A nanobody against a viral S1 motif protein

The surface this nanobody covers is made mostly of strands and loops, with hydrophobic side chains lying among acidic, basic and polar ones. It belongs to an S1 motif domain-containing protein from a viral metagenome.

The target sequence is: MSLQNVFYPSIIDYIQELFPNEVNAHADINTILLEKVKNSIGDKCSKEGYIKKESIKLIDRSIGKIVSSHFNGNIIFNLKLEVDICNVTEGNIIKCKVAGINKVGIMCEKKPLIIVLSKIYHEHNLEKFESIQIGDIIDVEVICSRFEYNDNEINVVGKLLDI

The starting nanobody is: QVQLVESGGGLVQAGGSLRLSCAASGRSISTYSMAWFRQAPGKEREFVAAVSYTGYTKYADSVKGRFTISRDNAKNTVFLQMNSLKPEDTAVYYCAATTFRPSLGNPEFREYWGQGTQVTVSS

Here is the predicted structure of the unmutated complex.
């Protein structure tokens, strides 16, 4: 089954700290908190997947608490956020655009996914594999995905869909 | 069309340091993700460190904090600074290159390989 949207909504808890002068600004506290959160975790990978920056919504926040022991006067807010997260798993089928070809394989893009198809794993059907050109739209089956905290992309190993 | 030549290997005492160099020719490495792999006798080639063409770096857990990868696109060269060397770091070290950004740790995605340089760490 081909995935048109690789993002899904999720609710996460997040702790955001503000300096006292940031709290004293004329701007709405919720606006300041949301902008800091977007800059801190937006368009980056969390432990669970890539978080789309513009999807981040502040659902709820705590009353601020002063941190007496670390940064004098800093205020901590516990936030509940709705975010769109991208992660893909084995067997997912992704329609993507060929962005690069070299002697070891094909690289495709579907932001935030960077998908690589290895020539070695397509030796049974090398003729079809080598007919693919930059700019083609192809269907790829996910073998595995890899990312680490704060990565700005998800690395995917895929294979041509034989169906 | 990219040729990679490693240098800087040798024999070093445990706790010592070495700096490996990987000189590239044929094309500029400015569009390549560059990596170091190593292979000890009887073992599979394992990932050590990588630097993407945008400057993003990754390290194997076994070398984090001890090794630093860097690139100098003007000199078409990649470096691996190895500090606090241990006997288990003994291996042939290979430089590798790809135009692909993903999977920095997977050798199947490396287009070009050097011949390797021996690093031996004595106790």
């Amino acid at each position: 089954m081909s995935l048109q949207n690789v993002f899904y909504p999720s609710i996460i808890d997040y702790i955001q700290e503000l300096f006292p002068n940031e709290v004293n600004a004329h701007a709405d506290i919720n606006t300041i908190l949301l902008e800091k959160v977007k800059n801190s975790i937006g368009d980056k990978c969390s432990k669970e997947g890539y978080i789309k920056k513009e999807s981040i919504k502040l659902i709820d926040r705590s009353i601020g608490k002063i941190v007496s022991s670390h940064f004098n006067g800093n205020i901590i807010f516990n936030l509940k956020l709705e975010v769109d997260i991208c992660n893909v798993t084995e067997g997912n089928i992704i329609k993507c655009k060929v962005a690069g070809i070299n002697k070891v394989g094909i690289m495709c893009e579907k932001k935030p996914l960077i998908i690589v198809l290895s020539k070695i794993y397509h030796e049974h059907n090398l003729e079809k594999f080598e007919s693919i050109q930059i700019g083609d739209i192809i269907d790829v089956e996910v073998i595995c995905s890899r990312f680490e905290y704060n990565d700005n992309e998800i690395n995917v190993v895929g294979k041509l869909l034989d169906i | 069309q990219v040729q990679l030549v490693e240098s800087g290997g040798g024999l070093v005492q445990a706790g010592g340091s070495l700096r490996l160099s990987c000189a590239a020719s044929g094309r500029s490495i400015s569009t390549y993700s560059m990596a170091w792999f190593r292979q000890a006798p009887g073992k599979e080639r394992e990932f050590v460190a990588a630097v993407s063409y945008t400057g993003y770096t990754k390290y194997a857990d076994s070398v984090k904090g001890r090794f630093t990868i860097s690139r100098d696109n003007a000199k078409n060269t990649v470096f691996l600074q190895m500090n606090s060397l241990k006997p288990e770091d003994t291996a042939v070290y290979y430089c590798a290159a790809t135009t692909f950004r993903p999977s920095l740790g997977n050798p199947e995605f490396r287009e070009y390989w050097g011949q390797g340089t021996q690093v031996t760490v004595s106790s």

Numbering runs sequentially along each chain, without an antibody scheme. All structures and outcomes here are computed, not measured, and each effect comes from comparing predicted interfaces. Every variant is built from and compared with the best design so far, which we call the template. Replacements are always in the binder, and lie in its CDR3 loop unless stated otherwise.

We begin with Glu108→Asn and Tyr112→His. The glutamate hydrogen-bonds to target Tyr121, and the tyrosine rests against target Lys103. Predicted affinity falls sharply. The variant cannot be placed reliably on the target, so there are no new contacts to read. The shorter asparagine may fail to reach Tyr121, but either replacement could be responsible.

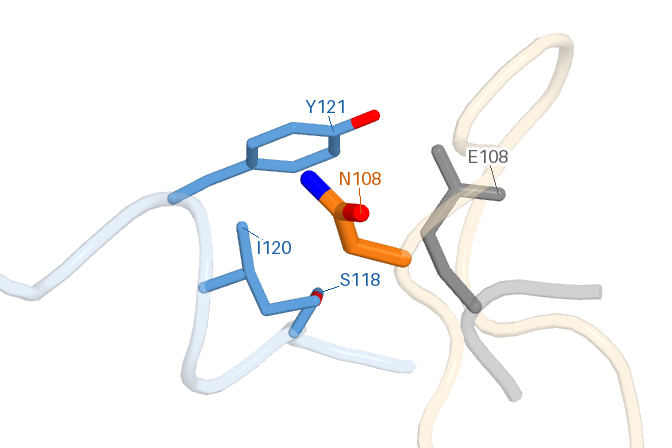
Glu108→Asn near target Ser118, Ile120 and Tyr121, overlaid on the template's pose, with the old side chain gray, the new one orange and target residues blue. Here and below, any dashes link polar atoms that lie close in one sampled model; the text counts only contacts that most of the models share.

Next come Thr98→Ser and Arg101→Asp. The threonine only grazes target Asn102, while the arginine lies against target Ile114 and forms a salt bridge with Glu153. This variant is predicted to bind far worse, and its position on the target is uncertain. An aspartate facing Glu153 would plausibly turn attraction into repulsion, though the serine may contribute too.

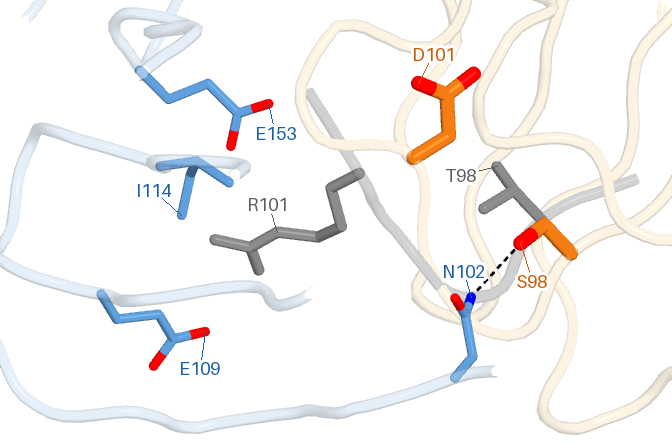
Thr98→Ser and Arg101→Asp with target Asn102, Glu109, Ile114 and Glu153.

Now take Tyr56→Gln, in CDR2, with Glu111→Tyr. Tyr56 hydrogen-bonds to target Asp151. Glu111 lies along target Asn102, Lys103 and Val104, with a hydrogen bond to Asn102 and a backbone one to Lys103. The modelled interface deteriorates badly, and no dependable binding arrangement emerges. Disturbing polar contacts in separate places may be too costly.

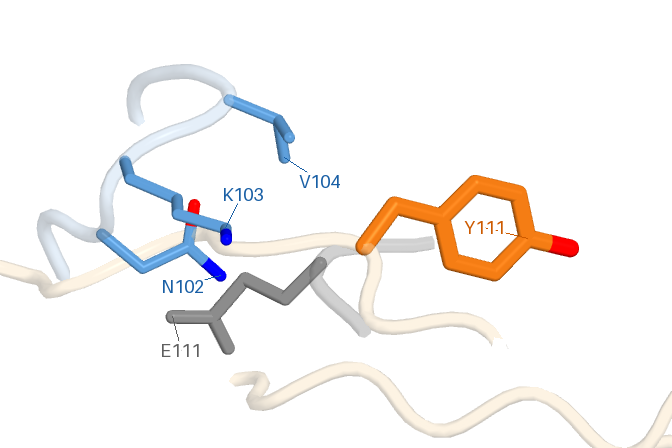
Glu111→Tyr, overlaid on the template's pose, with target Asn102, Lys103 and Val104.

Ser103→Gly and Arg110→Tyr alter residues at the fringe of the contact: the serine brushes target Arg146 and Asn155, and the arginine brushes target Val104. Predicted affinity rises, and this variant becomes the template. Gly103 makes a backbone hydrogen bond to target Asn155, Tyr110 remains peripheral, and binder Glu111 loses its backbone bond to target Lys103. Glycine's flexibility may let the loop settle closer, although its effect cannot be separated from the tyrosine's.

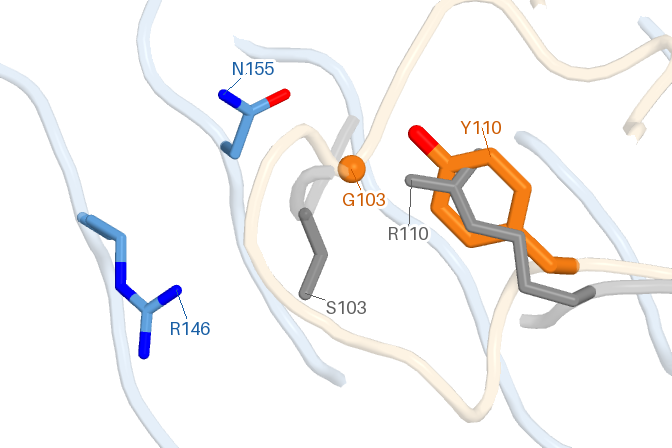
Ser103→Gly and Arg110→Tyr with target Arg146 and Asn155.

The next variant combines Arg101→Gly with Leu104→Phe. By now the arginine leans on target Met107 and Ile114 and pairs with Glu109 and Glu153, while the leucine hardly meets target Asn155. The combination is predicted to diminish binding. Phenylalanine settles against target Ile114, Val116 and Asn155, but glycine keeps only a faint contact with Met107. The added packing apparently cannot make up for the lost salt bridges.

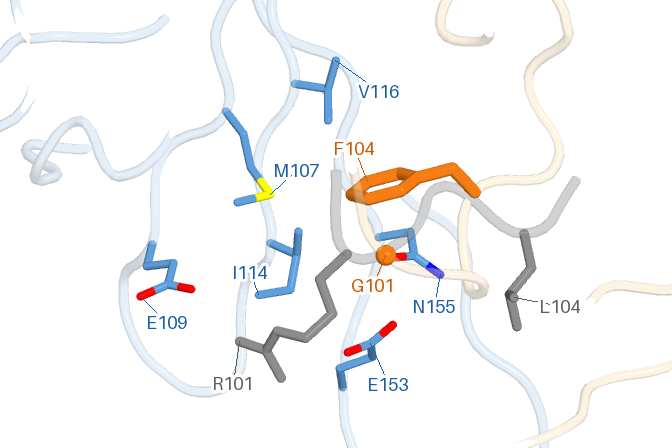
Arg101→Gly and Leu104→Phe with target Met107, Glu109, Ile114, Val116, Glu153 and Asn155.

Arg101→Tyr changes that same arginine alone, with its hydrophobic contacts and its salt bridges. Predicted affinity falls. The ring rests against target Glu153 but offers no charge, and the contacts with Met107 and Ile114 fade. Bulk alone seems insufficient where arginine supplies both an aliphatic stem and a positive tip.

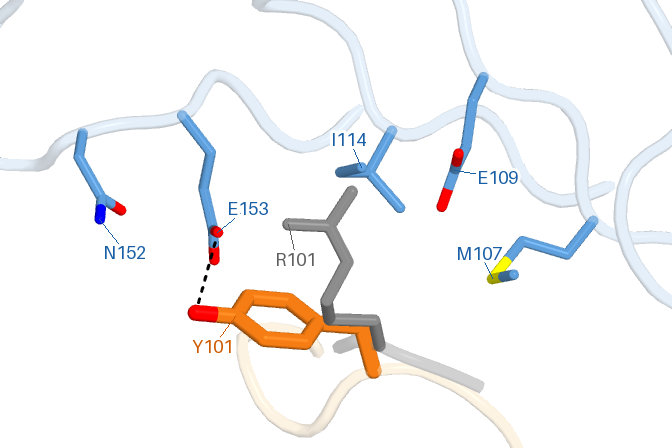
Arg101→Tyr with target Met107, Glu109, Ile114 and Glu153.

We turn to Gly105→Arg and Asn106→Met, whose original residues just skim target Arg146 and Val157, respectively. The modelled interface improves greatly, and both replacements enter the template. Arg105 forms salt bridges with target Glu148 and Asp151 and a backbone hydrogen bond to Asn155. Met106 spreads over target Arg146, Asn155, Val156 and Val157. Elsewhere, binder Asp61 gains a backbone hydrogen bond to target Glu148, while binder Lys58 and Lys64 lose salt bridges to this acidic loop. The pair probably succeeds by matching charge to the loop and grease to the neighbouring strand, though neither is tested alone.

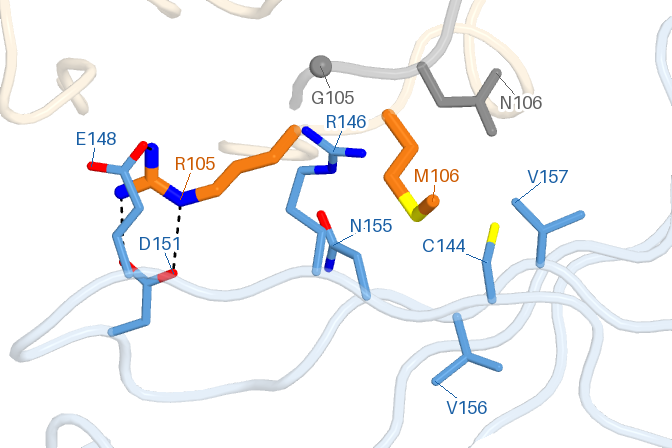
Gly105→Arg and Asn106→Met with target Arg146, Glu148, Asp151, Asn155, Val156 and Val157.

Arg101→Ser comes with Pro102→Gly. The arginine still bridges target Glu109 and Glu153, which the proline only just reaches at Glu153. The variant is predicted to bind worse. Neither small residue makes much contact, and binder Arg105 loses its backbone bond to target Asn155. Binder Lys58 and Gly103 pick up target Glu153, but that seems inadequate compensation. Removing proline may also loosen the loop.

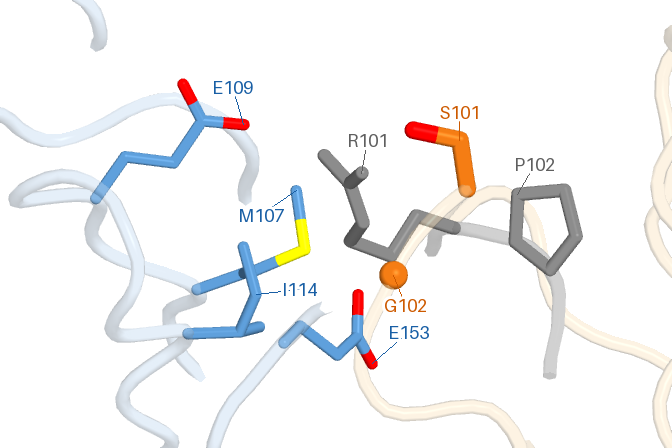
Arg101→Ser and Pro102→Gly with target Met107, Glu109, Ile114 and Glu153.

Phe109→Ala removes a ring that sits against target Ile114, Ile115, Val116 and Asn155. This is predicted to boost binding, and the alanine is carried forward. It keeps contact with Val116, while binder Phe100 gains target Gly105 and Val116, and binder Arg105 leans onto target Arg146. Perhaps the ring was crowding its neighbours: a residue with extensive contacts need not be the best fit.

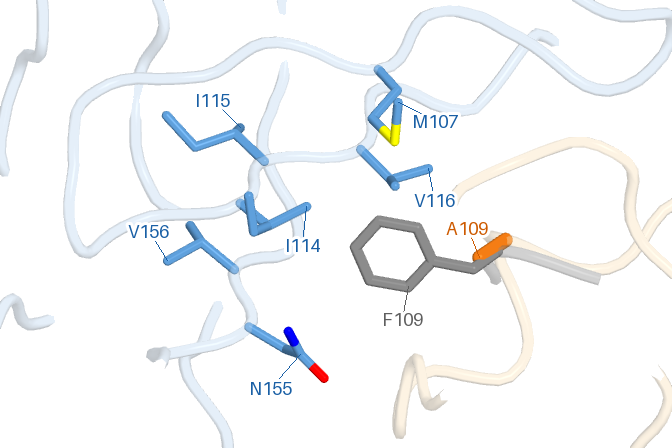
Phe109→Ala with target Ile114, Ile115, Val116 and Asn155.

In Met106→Leu, the outgoing methionine covers target Val116, Asn155 and Val157. Predicted affinity is essentially unchanged, so the template keeps methionine. Leucine covers the same residues and adds Arg146 and Val156, while binder Phe100, Arg105 and Glu108 each give up some packing. Either hydrophobic side chain appears to suit this patch.

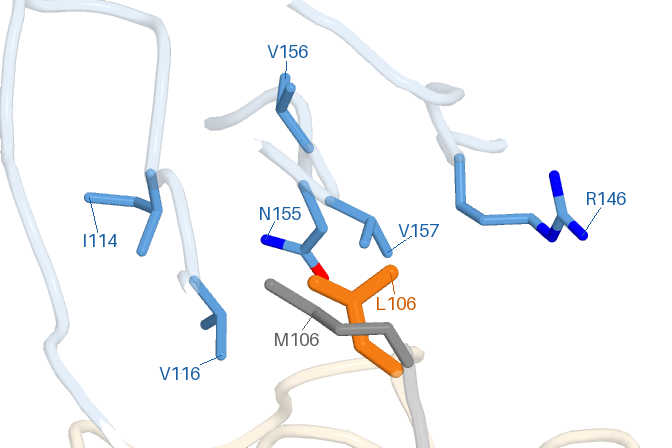
Met106→Leu with target Val116, Arg146, Asn155, Val156 and Val157.

Thr99→Asn and Glu111→Tyr both replace residues that hydrogen-bond to target Asn102, with the glutamate also lying along Lys103 and Val104. Predicted affinity drops steeply. Asn99 preserves its hydrogen bond, but Tyr111 loses Asn102 and retains only Lys103 and Val104. Both variants containing Tyr111 fare badly, which suggests that the glutamate matters, although each carries another replacement.

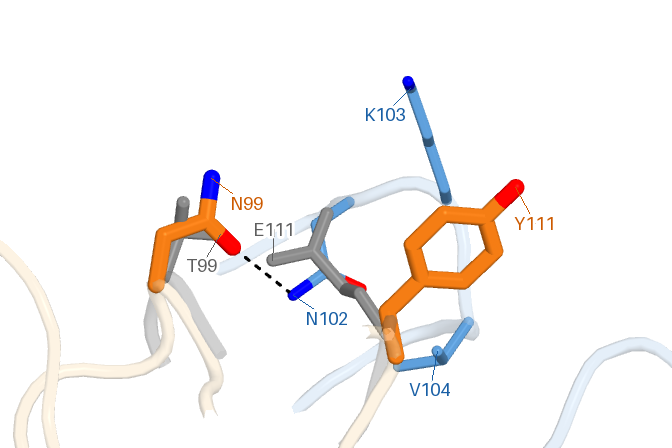
Thr99→Asn and Glu111→Tyr with target Asn102, Lys103 and Val104.

Thr98→Val swaps a hydroxyl for a methyl group on a residue that scarcely contacts target Asn102. The modelled interface deteriorates severely. Valine is just as marginal a contact, so direct interactions do not explain the result. However, binder Thr99 loses its hydrogen bond to target Asn102, and binder Phe100 leaves target Gly100, hinting that threonine helps shape the base of the loop.

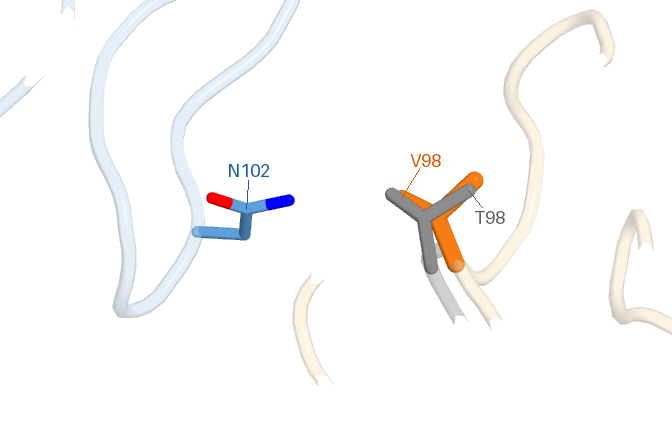
Thr98→Val with target Asn102.

Leu104→Thr and Met106→Ser put small polar groups where leucine meets target Ile114 and methionine meets target Val116, Asn155 and Val157. Together they are predicted to diminish binding. Thr104 only brushes target Asn155, and Ser106 hydrogen-bonds to target Arg146. Binder Tyr56 gains hydrogen bonds to target Asn152, but binder Arg101 loses target Met107, Ile114 and Glu153. The new polar contacts probably do not repay the lost hydrophobic cover.

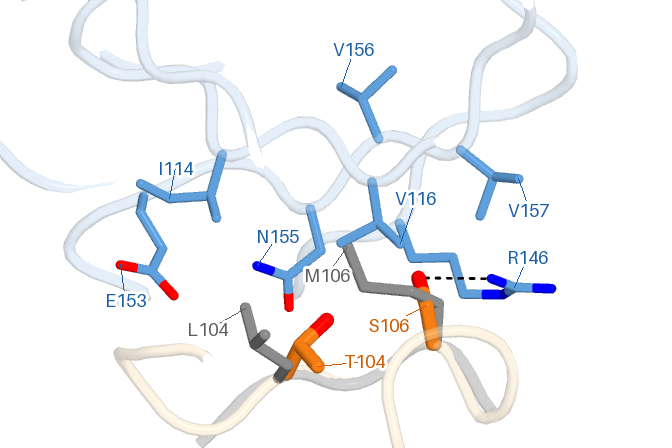
Leu104→Thr and Met106→Ser with target Ile114, Val116, Arg146, Asn155 and Val157.

With Tyr112→Glu, an acid replaces the ring resting against target Lys103. Predicted affinity holds steady, and tyrosine stays in the template. The glutamate forms a salt bridge with that lysine, apparently an even trade for the packing.

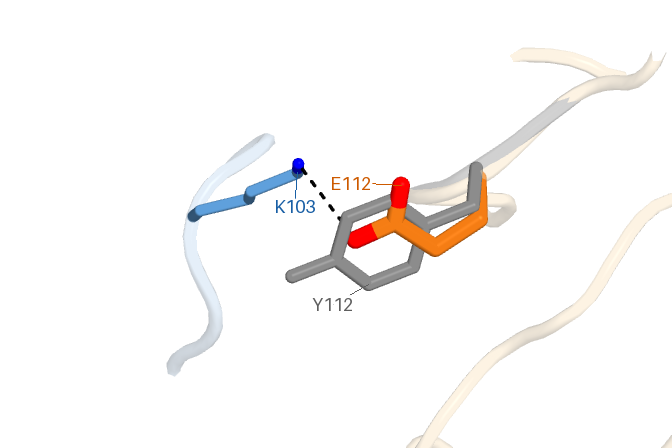
Tyr112→Glu with target Lys103.

Arg101→Ser and Tyr112→Met change the arginine spanning target Met107, Ile114, Glu109 and Glu153, and the tyrosine beside target Lys103. This variant is predicted to bind worse. Serine makes only glancing contact with Met107 and Ile114, as does methionine with Lys103. Since binder position 112 tolerates glutamate and every variant lacking Arg101 falls short, the missing arginine is the likelier cause.

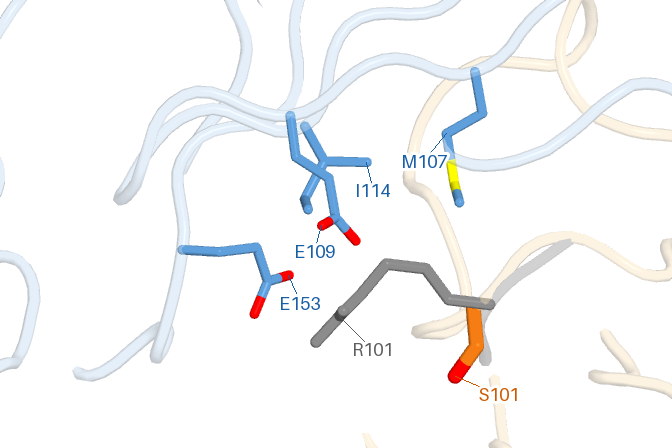
Arg101→Ser with target Met107, Glu109, Ile114 and Glu153.

The best design overall carries Ser103→Gly, Gly105→Arg, Asn106→Met, Phe109→Ala and Arg110→Tyr. It is predicted to bind far better than the starting nanobody, and its interface is modelled with confidence.

Its sequence is: QVQLVESGGGLVQAGGSLRLSCAASGRSISTYSMAWFRQAPGKEREFVAAVSYTGYTKYADSVKGRFTISRDNAKNTVFLQMNSLKPEDTAVYYCAATTFRPGLRMPEAYEYWGQGTQVTVSS

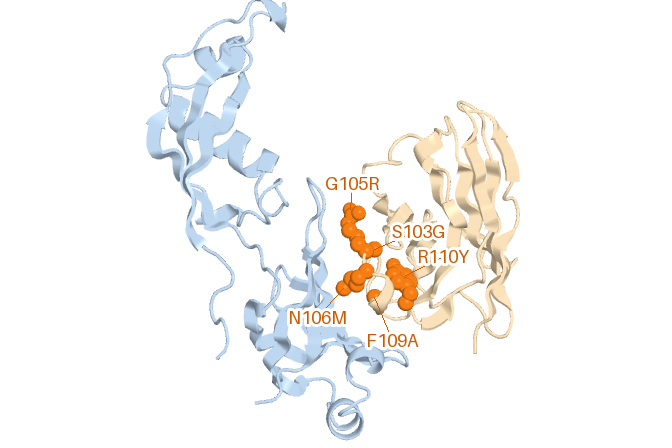
The final complex, with the target pale blue, the binder pale orange and side chains that differ from the start as orange spheres.

What, then, does this target want? The predictions favor positive charge facing its acidic residues: binder Arg101 for target Glu109 and Glu153, and binder Arg105 for target Glu148 and Asp151. For the hydrophobic strands they favor methionine or leucine at binder position 106, over target Val116 and Val157, with a small alanine at 109. Binder Phe100, never varied, covers the area around target Ile106 and Met107, and binder Leu104 covers target Ile114. Glycine at binder position 103 with tyrosine at 110 is favored as a pair.

Around the edges, the predictions favor keeping binder Thr99 and Glu111 bonded to target Asn102, and binder Glu108 bonded to target Tyr121, though that evidence comes from paired replacements. Binder position 112 accepts tyrosine or glutamate against target Lys103. The changes they argue against in the binder are giving up Arg101, making both 104 and 106 small and polar, and putting valine at 98 or tyrosine at 111.